An exposed tryptophan marks this site on the target, an SH3 domain-containing protein from Streptosporangiales. It sits on a strand, on a surface that mixes nonpolar and charged side chains. The binder is a nanobody. Structures and outcomes alike are computed, so prediction rather than experiment settles each comparison.

Target sequence: MRLALNVRRFAVAAAAVTATAGLLPITATAAQAAPAGPVPASAHAAQRLDFRAPGIIIWSEPRKGSVRRGLGYPGQGFESDKVEKHAYYMCDNGLDTEWWYHGRNVGTGVTGWVPACNLTY

Starting nanobody: QVQLVESGGGLVQPGGSLRLSCAASGFTLSDYDNYWVRQAPGKGPEWLSHMNLKKGTTKYTDSVKGRFTISRDNAKNTLYLQMNSLKPDDTAVYYCVAWRSGPRLLEYWGQGTQVTVSS

Backbone model:
């Protein structure tokens, strides 16, 4: 549960400006990516997100009912490498989406698809 | 600069009513999904109601269904929450949220307004 109460995550858009808003100067984000040129999509393709709640399912395909590859928990991090519009998904908190992020749980290494409403910055 | 500002909170007796407002600036509310979220002391956030971007449908959590109504005035760029039949359990800080998924997640929160229901 990582909404208004987590000042670190909430302030990521403001104080830790560097962690969520793509082209941030703080960590070695650019050093690991070694990008070839001005790529707004590099911020999209390598977005660092996190799991919005405990026990978020990482799916094998961008649809509910595909294979559950593993779980995500707030603080583990989810490094997204692509984002696509796919099947409708309604998250438990009432947010819903057709957008899915493929990526990796940084804490566990599990890869797969997570609907946008189960992710946050 | 993007901003959401809630207002209309206060102290009210059980059974009373309040209308919360959320004025948005720097962006257009109707381009986003709009939500009211509350947080009571010692509890996690509760996503109360939702105005869907595309269909204009509204959804409510069971604890407020039938008592609370979300609405939006696009000309004023303002979201509302009409709260009727208030109970002590409705005591919380109420937040307005604008959310949109896409190639990037966009999520804006207001500062919150306190609602206290007490006899």
């Amino acid at each position: 549960m990582r909404l208004a109460l987590n000042v670190r995550r909430f302030a990521v858009a403001a104080a830790a400006v560097t962690a969520t808003a793509g082209l941030l100067p703080i960590t070695a984000t650019a050093a690991q990516a070694a990008p070839a040129g001005p790529v707004p999509a590099s911020a999209h393709a390598a977005q660092r997100l996190d799991f919005r709640a405990p026990g978020i399912i990482i799916w094998s395909e961008p649809r509910k009912g595909s294979v559950r590859r593993g779980l995500g928990y707030p603080g583990q991090g989810f490094e997204s490498d692509k984002v696509e519009k796919h099947a409708y998904y309604m998250c438990d908190n009432g947010l819903d989406t057709e957008w899915w992020y493929h990526g990796r749980n940084v804490g566990t290494g599990v890869t797969g698809w997570v609907p946008a409403c189960n992710l946050t910055y | 600069q993007v901003q959401l500002v809630e207002s209309g909170g206060g102290l009210v007796q059980p059974g009373g009513s309040l209308r919360l407002s959320c004025a948005a600036s720097g962006f257009t509310l109707s381009d986003y999904d709009n939500y009211w979220v509350r947080q009571a002391p010692g509890k996690g956030p509760e996503w109360l109601s939702h105005m869907n971007l595309k269909k204009g449908t509204t959804k409510y959590t069971d604890s407020v269904k039938g008592r609370f109504t979300i609405s939006r005035d696009n000309a004023k760029n303002t979201l509302y929450l009409q709260m009727n039949s208030l109970k002590p359990d409705d005591t919380a800080v109420y937040y307005c949220v604008a959310w949109r998924s896409g190639p990037r997640l966009l999520e804006y929160w207001g500062q919150g307004t306190q609602v206290t229901v007490s006899s």

At the start, the binder's CDR1 and CDR2 loops face target Leu95 and Asp96, while CDR3 reaches from that tryptophan, target Trp99, to target Tyr121 and Arg52. The binder has its own Trp99, in CDR3. All substitutions are in the binder.

## Design 1

Changing tyrosine 35 to leucine, lysine 59 to isoleucine and glycine 102 to methionine gives a weaker predicted binder than the start. Binder Leu35 still rests on target Leu95, and position 59 remains marginal. Binder Met102 meets target Trp99 but loses glycine's backbone hydrogen bond to target Tyr101, possibly a poor exchange.

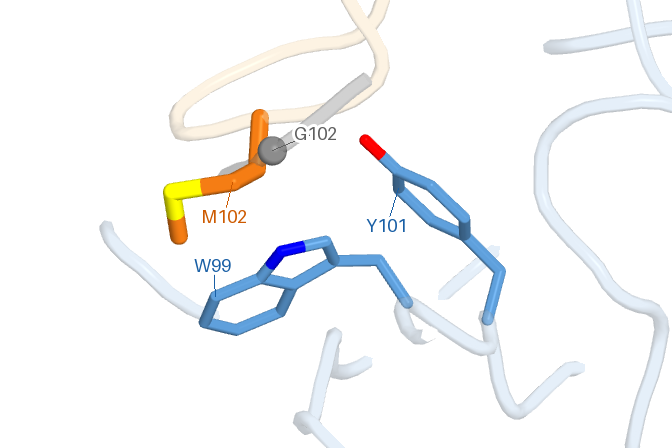
Glycine 102 to methionine, old in gray and new in orange, with target Trp99 and Tyr101 in blue. Here and below, any dashes link polar atoms that lie close in one sampled model; a bond that most other predictions lack is treated as absent in the text.

## Design 2

With glycine 102 to leucine, proline 103 to glutamate and glutamate 107 to threonine, binding is expected to fall sharply. No reliable complex emerges. The original residues bond to target Tyr101, Gln47 and Arg52 respectively, so several CDR3 attachments are at risk together.

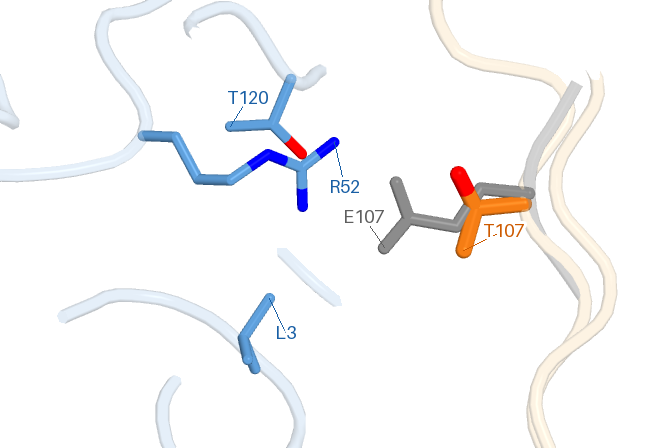
Glutamate 107 to threonine, overlaid on the earlier pose, with target Arg52 and Thr120.

## Design 3

With glycine 102 to alanine, leucine 105 to isoleucine and leucine 106 to glutamate in place, the binder is predicted to outbind the start. Binder Ala102 lies against target Trp99. Binder Ile105 nestles among target Tyr101, Ala116, Leu119 and Tyr121, its backbone bonding to target Gln47 and Tyr101, while binder Glu106 only grazes the surface.

The shifted loop also gains backbone bonds from binder positions 101, 103 and 107, suggesting a better seated CDR3. All three substitutions carry forward.

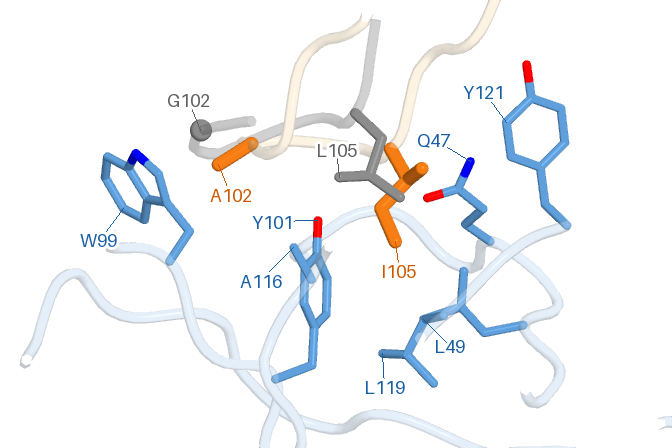
Leucine 105 to isoleucine and glycine 102 to alanine, with target Gln47, Trp99, Tyr101 and Tyr121.

## Design 4

Modelled with tyrosine 35 to arginine and serine 101 to alanine, the nanobody seems a stronger binder than the best design so far. In CDR1, Arg35 keeps the contact with target Leu95 and adds a hydrogen bond to the backbone of target Asn93, as suits a long side chain with a polar tip. Binder Ala101 gives up a bond to target Thr97 but retains target Trp99 and Tyr101, and CDR2 gains contacts along target residues 94 to 96. Both substitutions are kept.

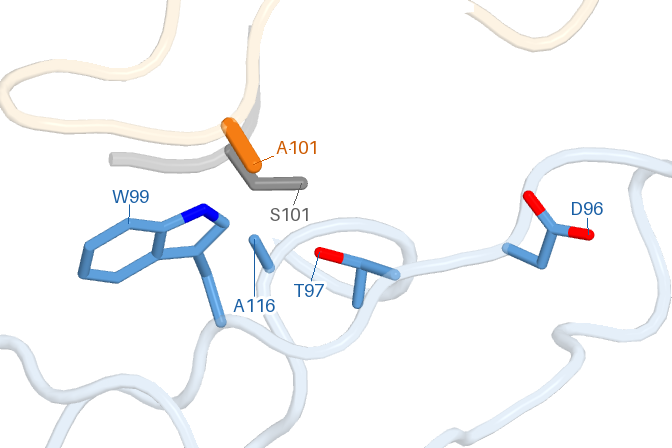
Serine 101 to alanine, with target Thr97 and Trp99.

## Design 5

The variant with aspartate 33 to asparagine and glutamate 107 to aspartate is predicted to bind less strongly. Binder Asn33 replaces a like-charge pairing with hydrogen bonds to target Asp96. However, the shorter binder Asp107 loses the salt bridge to target Arg52 and the backbone bond to target Tyr121, which may outweigh that gain.

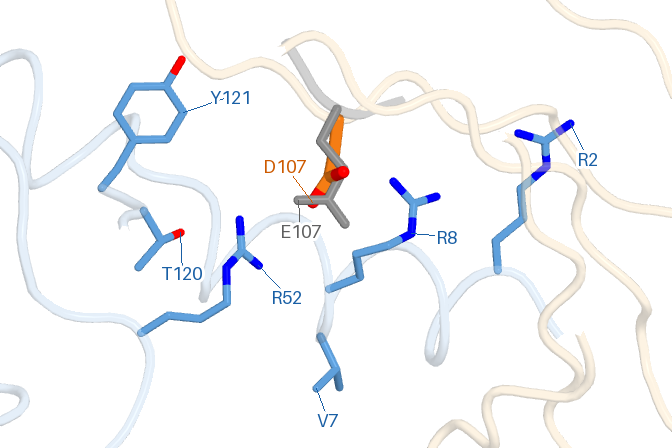
Glutamate 107 to aspartate, with target Arg52 and Tyr121.

## Design 6

Set against the best design so far, the variant with arginine 104 to aspartate and glutamate 106 to aspartate is a weaker predicted binder. Binder position 104 gives up target Gln32 and Gln47, while 106 stays peripheral. Binder Ile105 and Glu107 each lose a backbone bond, so the disturbance seems to spread along CDR3.

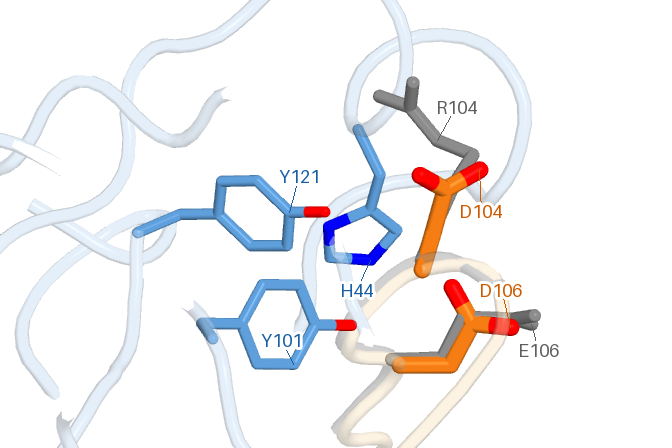
Arginine 104 to aspartate and glutamate 106 to aspartate, with the old binder overlaid on the new pose, near target His44, Tyr101 and Tyr121.

## Design 7

After changing proline 103 to isoleucine, isoleucine 105 to arginine and glutamate 107 to tryptophan, binding is expected to drop greatly. The binder cannot be placed with confidence. Plausible causes include putting a charge on a nonpolar patch and removing the partner of target Arg52.

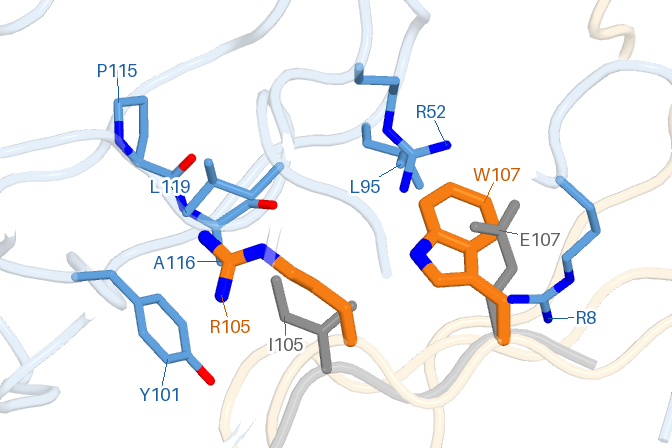
Glutamate 107 to tryptophan and isoleucine 105 to arginine, overlaid on the earlier pose, with target Arg52, Tyr101 and Leu119.

## Design 8

With arginine 104 to lysine, glutamate 107 to glutamine and tyrosine 108 to phenylalanine, the modelled binder falls far short of the best design so far. Neutral binder Gln107 loses target Arg52 and Tyr121, and binder Lys104 only brushes target Gln47. Binder position 108 has no stable contact either way. Even conservative substitutions can remove specific interactions.

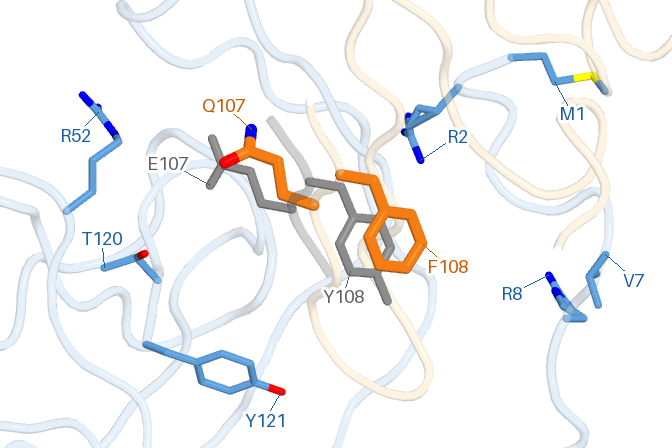
Glutamate 107 to glutamine and tyrosine 108 to phenylalanine, with target Arg52 and Tyr121.

## Design 9

Modelled with tryptophan 99 to isoleucine and tyrosine 108 to phenylalanine, the nanobody seems a much weaker binder. Its placement is uncertain. Binder Trp99 normally spans target Leu95, Thr97, Ala116 and Cys117, whereas binder Tyr108 has no lasting partner, so loss of the broad indole ring is the likelier cause.

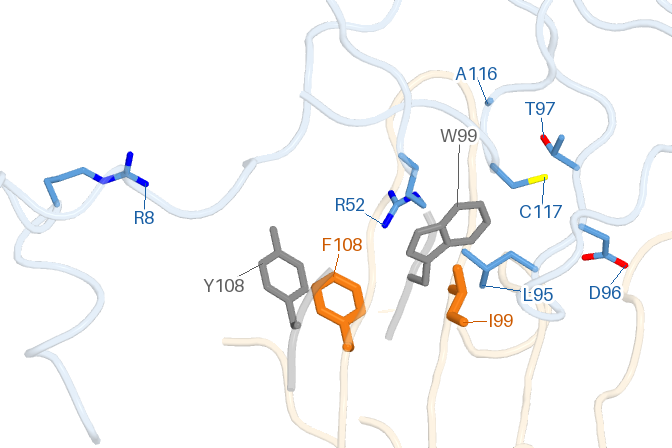
Tryptophan 99 to isoleucine and tyrosine 108 to phenylalanine, with target Leu95, Ala116 and Cys117.

## Design 10

The variant with isoleucine 105 to valine and glutamate 107 to glycine is predicted to bind far less strongly. There is no dependable structure to inspect. Valine offers less surface to the patch around target Leu119, and glycine cannot form a salt bridge with target Arg52; either could contribute.

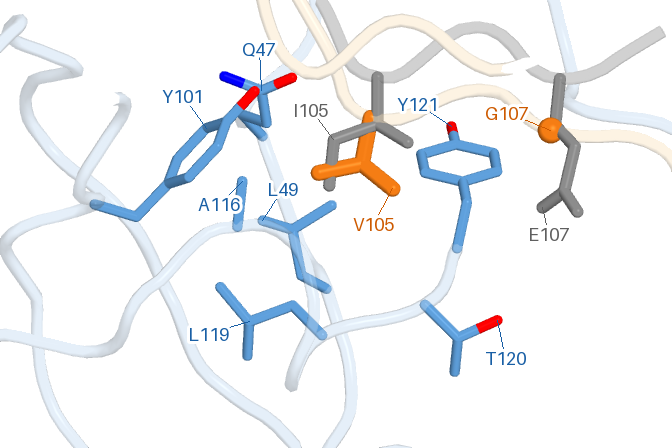
Isoleucine 105 to valine and glutamate 107 to glycine, with target Tyr101, Leu119 and Tyr121.

## Design 11

Changing arginine 35 to histidine, isoleucine 105 to leucine and glutamate 107 to arginine gives a far weaker predicted binder. Binder His35 loses the bond to target Asn93 and scarcely reaches target Leu95. Binder Leu105 keeps its backbone bonds, and binder Arg107 holds target Tyr121 but forfeits the salt bridge. The losses at 35 and 107 are the likelier explanation.

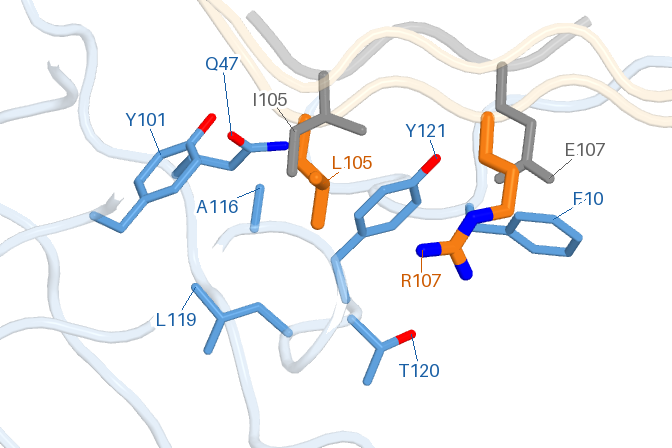
Isoleucine 105 to leucine and glutamate 107 to arginine, with target Leu119, Thr120 and Tyr121.

## Design 12

With alanine 101 to glycine and isoleucine 105 to leucine, binding is expected to stay about level. Binder Gly101 no longer leans on target Trp99, while binder Leu105 covers much the same patch as isoleucine. Both retain their backbone bonds, which may explain the tolerance. Neither substitution is kept.

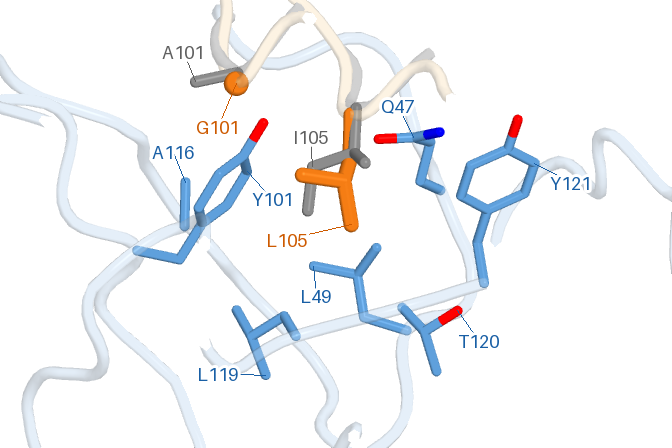
Isoleucine 105 to leucine and alanine 101 to glycine, with target Leu49, Tyr101 and Leu119.

## Design 13

With aspartate 33 to isoleucine, glutamate 106 to aspartate and tyrosine 108 to serine, the binder is predicted to underperform by a wide margin. Binder Ile33 gains target Leu95, and the other two positions remain peripheral, so local contacts explain little. The shifted pose may matter: binder Arg35 approaches the like-charged target Arg52, and binder Lys59 loses its bond to target Gly94.

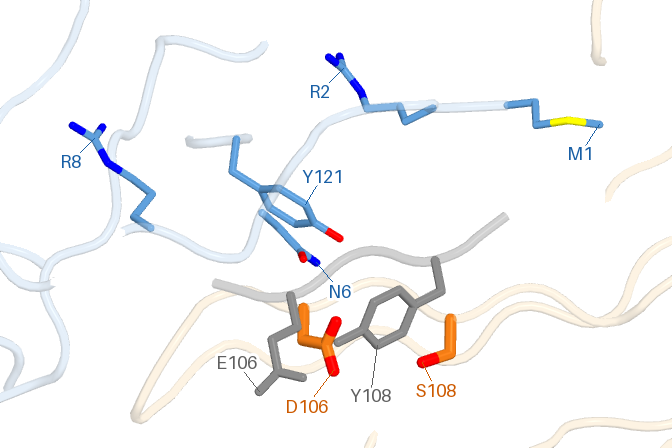
Tyrosine 108 to serine and glutamate 106 to aspartate, with target Arg8 and Tyr121.

## Design 14

Modelled with alanine 101 to glycine, alanine 102 to glycine and glutamate 106 to leucine, the nanobody seems a weaker binder. Both glycines merely skim target Trp99, the leucine finds no steady partner, and binder positions 101, 105 and 107 lose backbone bonds. Glycine at 101 is tolerated in design 12, but two in succession may leave the loop too flexible.

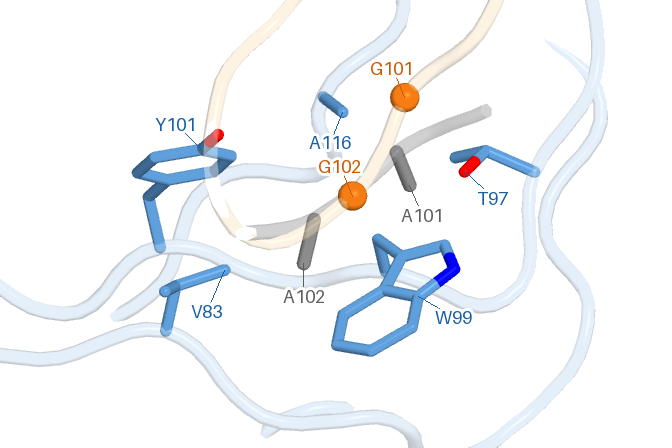
Alanine 101 to glycine and alanine 102 to glycine, with target Trp99 and Tyr101.

## Design 15

The variant with tryptophan 99 to methionine, proline 103 to tyrosine and arginine 104 to tyrosine is predicted to bind much less strongly. No convincing arrangement is found. It removes the ring lying on target Leu95, a loop-stiffening proline and the arginine beside target Gln47, and these effects cannot be separated.

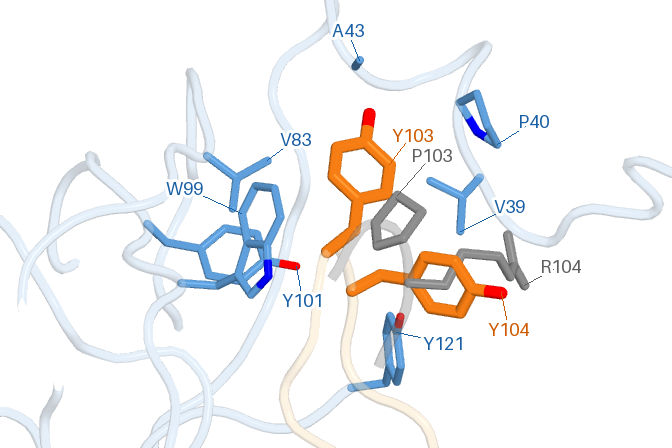
Arginine 104 to tyrosine and proline 103 to tyrosine, with target Trp99, Tyr101 and Tyr121.

## Design 16

Changing lysine 54 to proline, arginine 104 to lysine and isoleucine 105 to tyrosine gives a far weaker predicted binder. Binder Tyr105 adds hydrogen bonds to target Arg52, Leu119 and Tyr121, yet binder Lys104 makes only glancing contact and binder Lys59 loses its bond to target Gly94. Proline may also distort CDR2. Richer contacts at one position do not ensure a better interface.

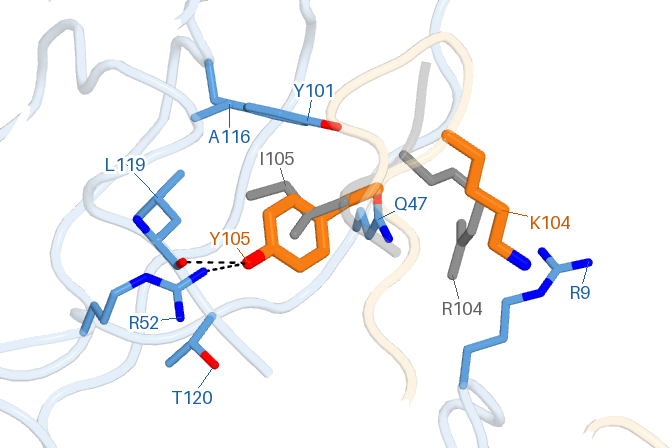
Isoleucine 105 to tyrosine and arginine 104 to lysine, with target Gln47, Arg52 and Leu119.

## Design 17

With lysine 54 to serine, lysine 55 to leucine and threonine 57 to serine, binding is expected to increase over the best design so far. In CDR2, Ser54 removes a positive charge near target Lys85, Leu55 lies against target Glu98 as well as Tyr88, and position 57 still has no stable contact. Binder Asn52 gains a bond to the backbone of target Asp96. Less repulsion and broader packing may both help, and all three substitutions carry forward.

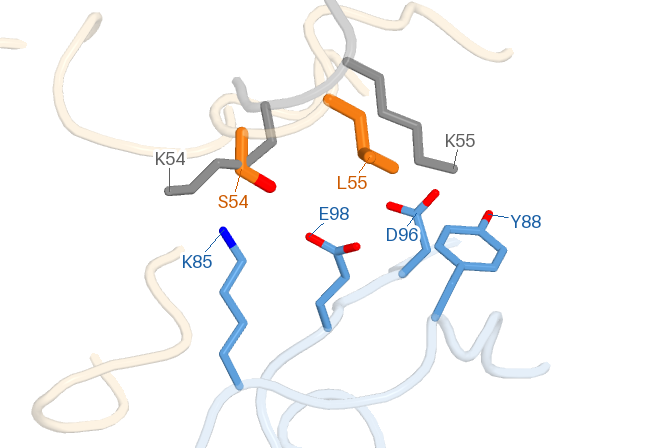
Lysine 55 to leucine and lysine 54 to serine, with target Lys85, Tyr88 and Glu98.

## Design 18

With asparagine 52 to valine and isoleucine 105 to leucine, the modelled binder greatly underperforms the best design so far. Binder Val52 cannot make asparagine's hydrogen bonds to target Asp96, and CDR2 also loses contacts with target Tyr88 and Gly94. Binder Leu105 stays seated and is tolerated in design 12, which points to position 52.

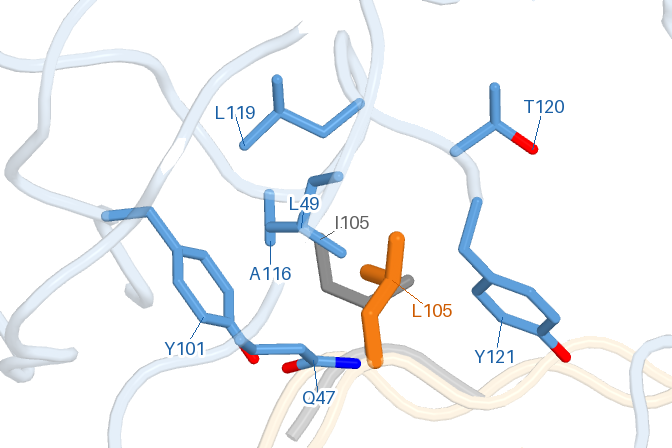
Isoleucine 105 to leucine, with the old binder overlaid on the new pose, near target Tyr101, Leu119 and Tyr121.

## What the target asks of a binder

The best overall is design 17, which combines its own substitutions with those of designs 3 and 4. It is predicted to bind far better than the start, with a confidently modelled interface.

Final sequence: QVQLVESGGGLVQPGGSLRLSCAASGFTLSDYDNRWVRQAPGKGPEWLSHMNLSLGSTKYTDSVKGRFTISRDNAKNTLYLQMNSLKPDDTAVYYCVAWRAAPRIEEYWGQGTQVTVSS

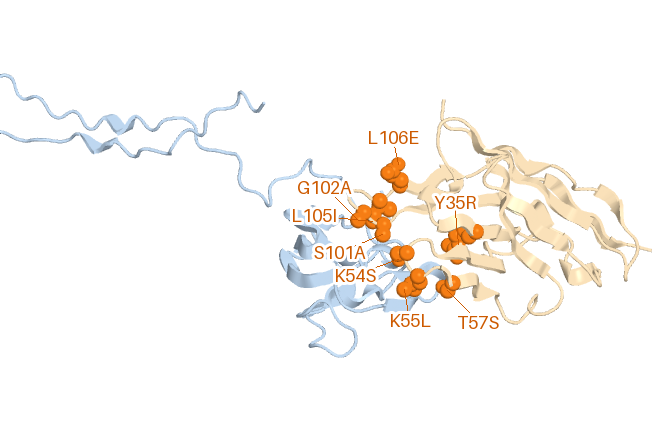
The final complex, with the target pale blue, the binder pale orange and side chains that differ from the start as orange spheres.

The predictions favor a CDR3 whose backbone bonds to target Gln47, Tyr101 and Tyr121. Within that loop, they favor tryptophan at 99, small alanines at 101 and 102 against target Trp99, proline at 103, arginine at 104, and isoleucine or leucine at 105 on the nonpolar patch. Glutamate at binder 107 appears to supply both the charge and the reach for target Arg52; every design replacing it fares worse.

Along target residues 93 to 96, the favored binder residues are Arg35, Asn52 and Lys59 for hydrogen bonds, with Trp47 and His50 for packing. Nearby, the predictions favor an uncharged binder residue at 54 and leucine at 55. They disfavor shrinking binder Trp99, stripping the polar group from binder Asn52, altering binder Arg104 or Glu107, and pairing glycines at 101 and 102. Because the substitutions come in groups, each preference for a single position remains an inference.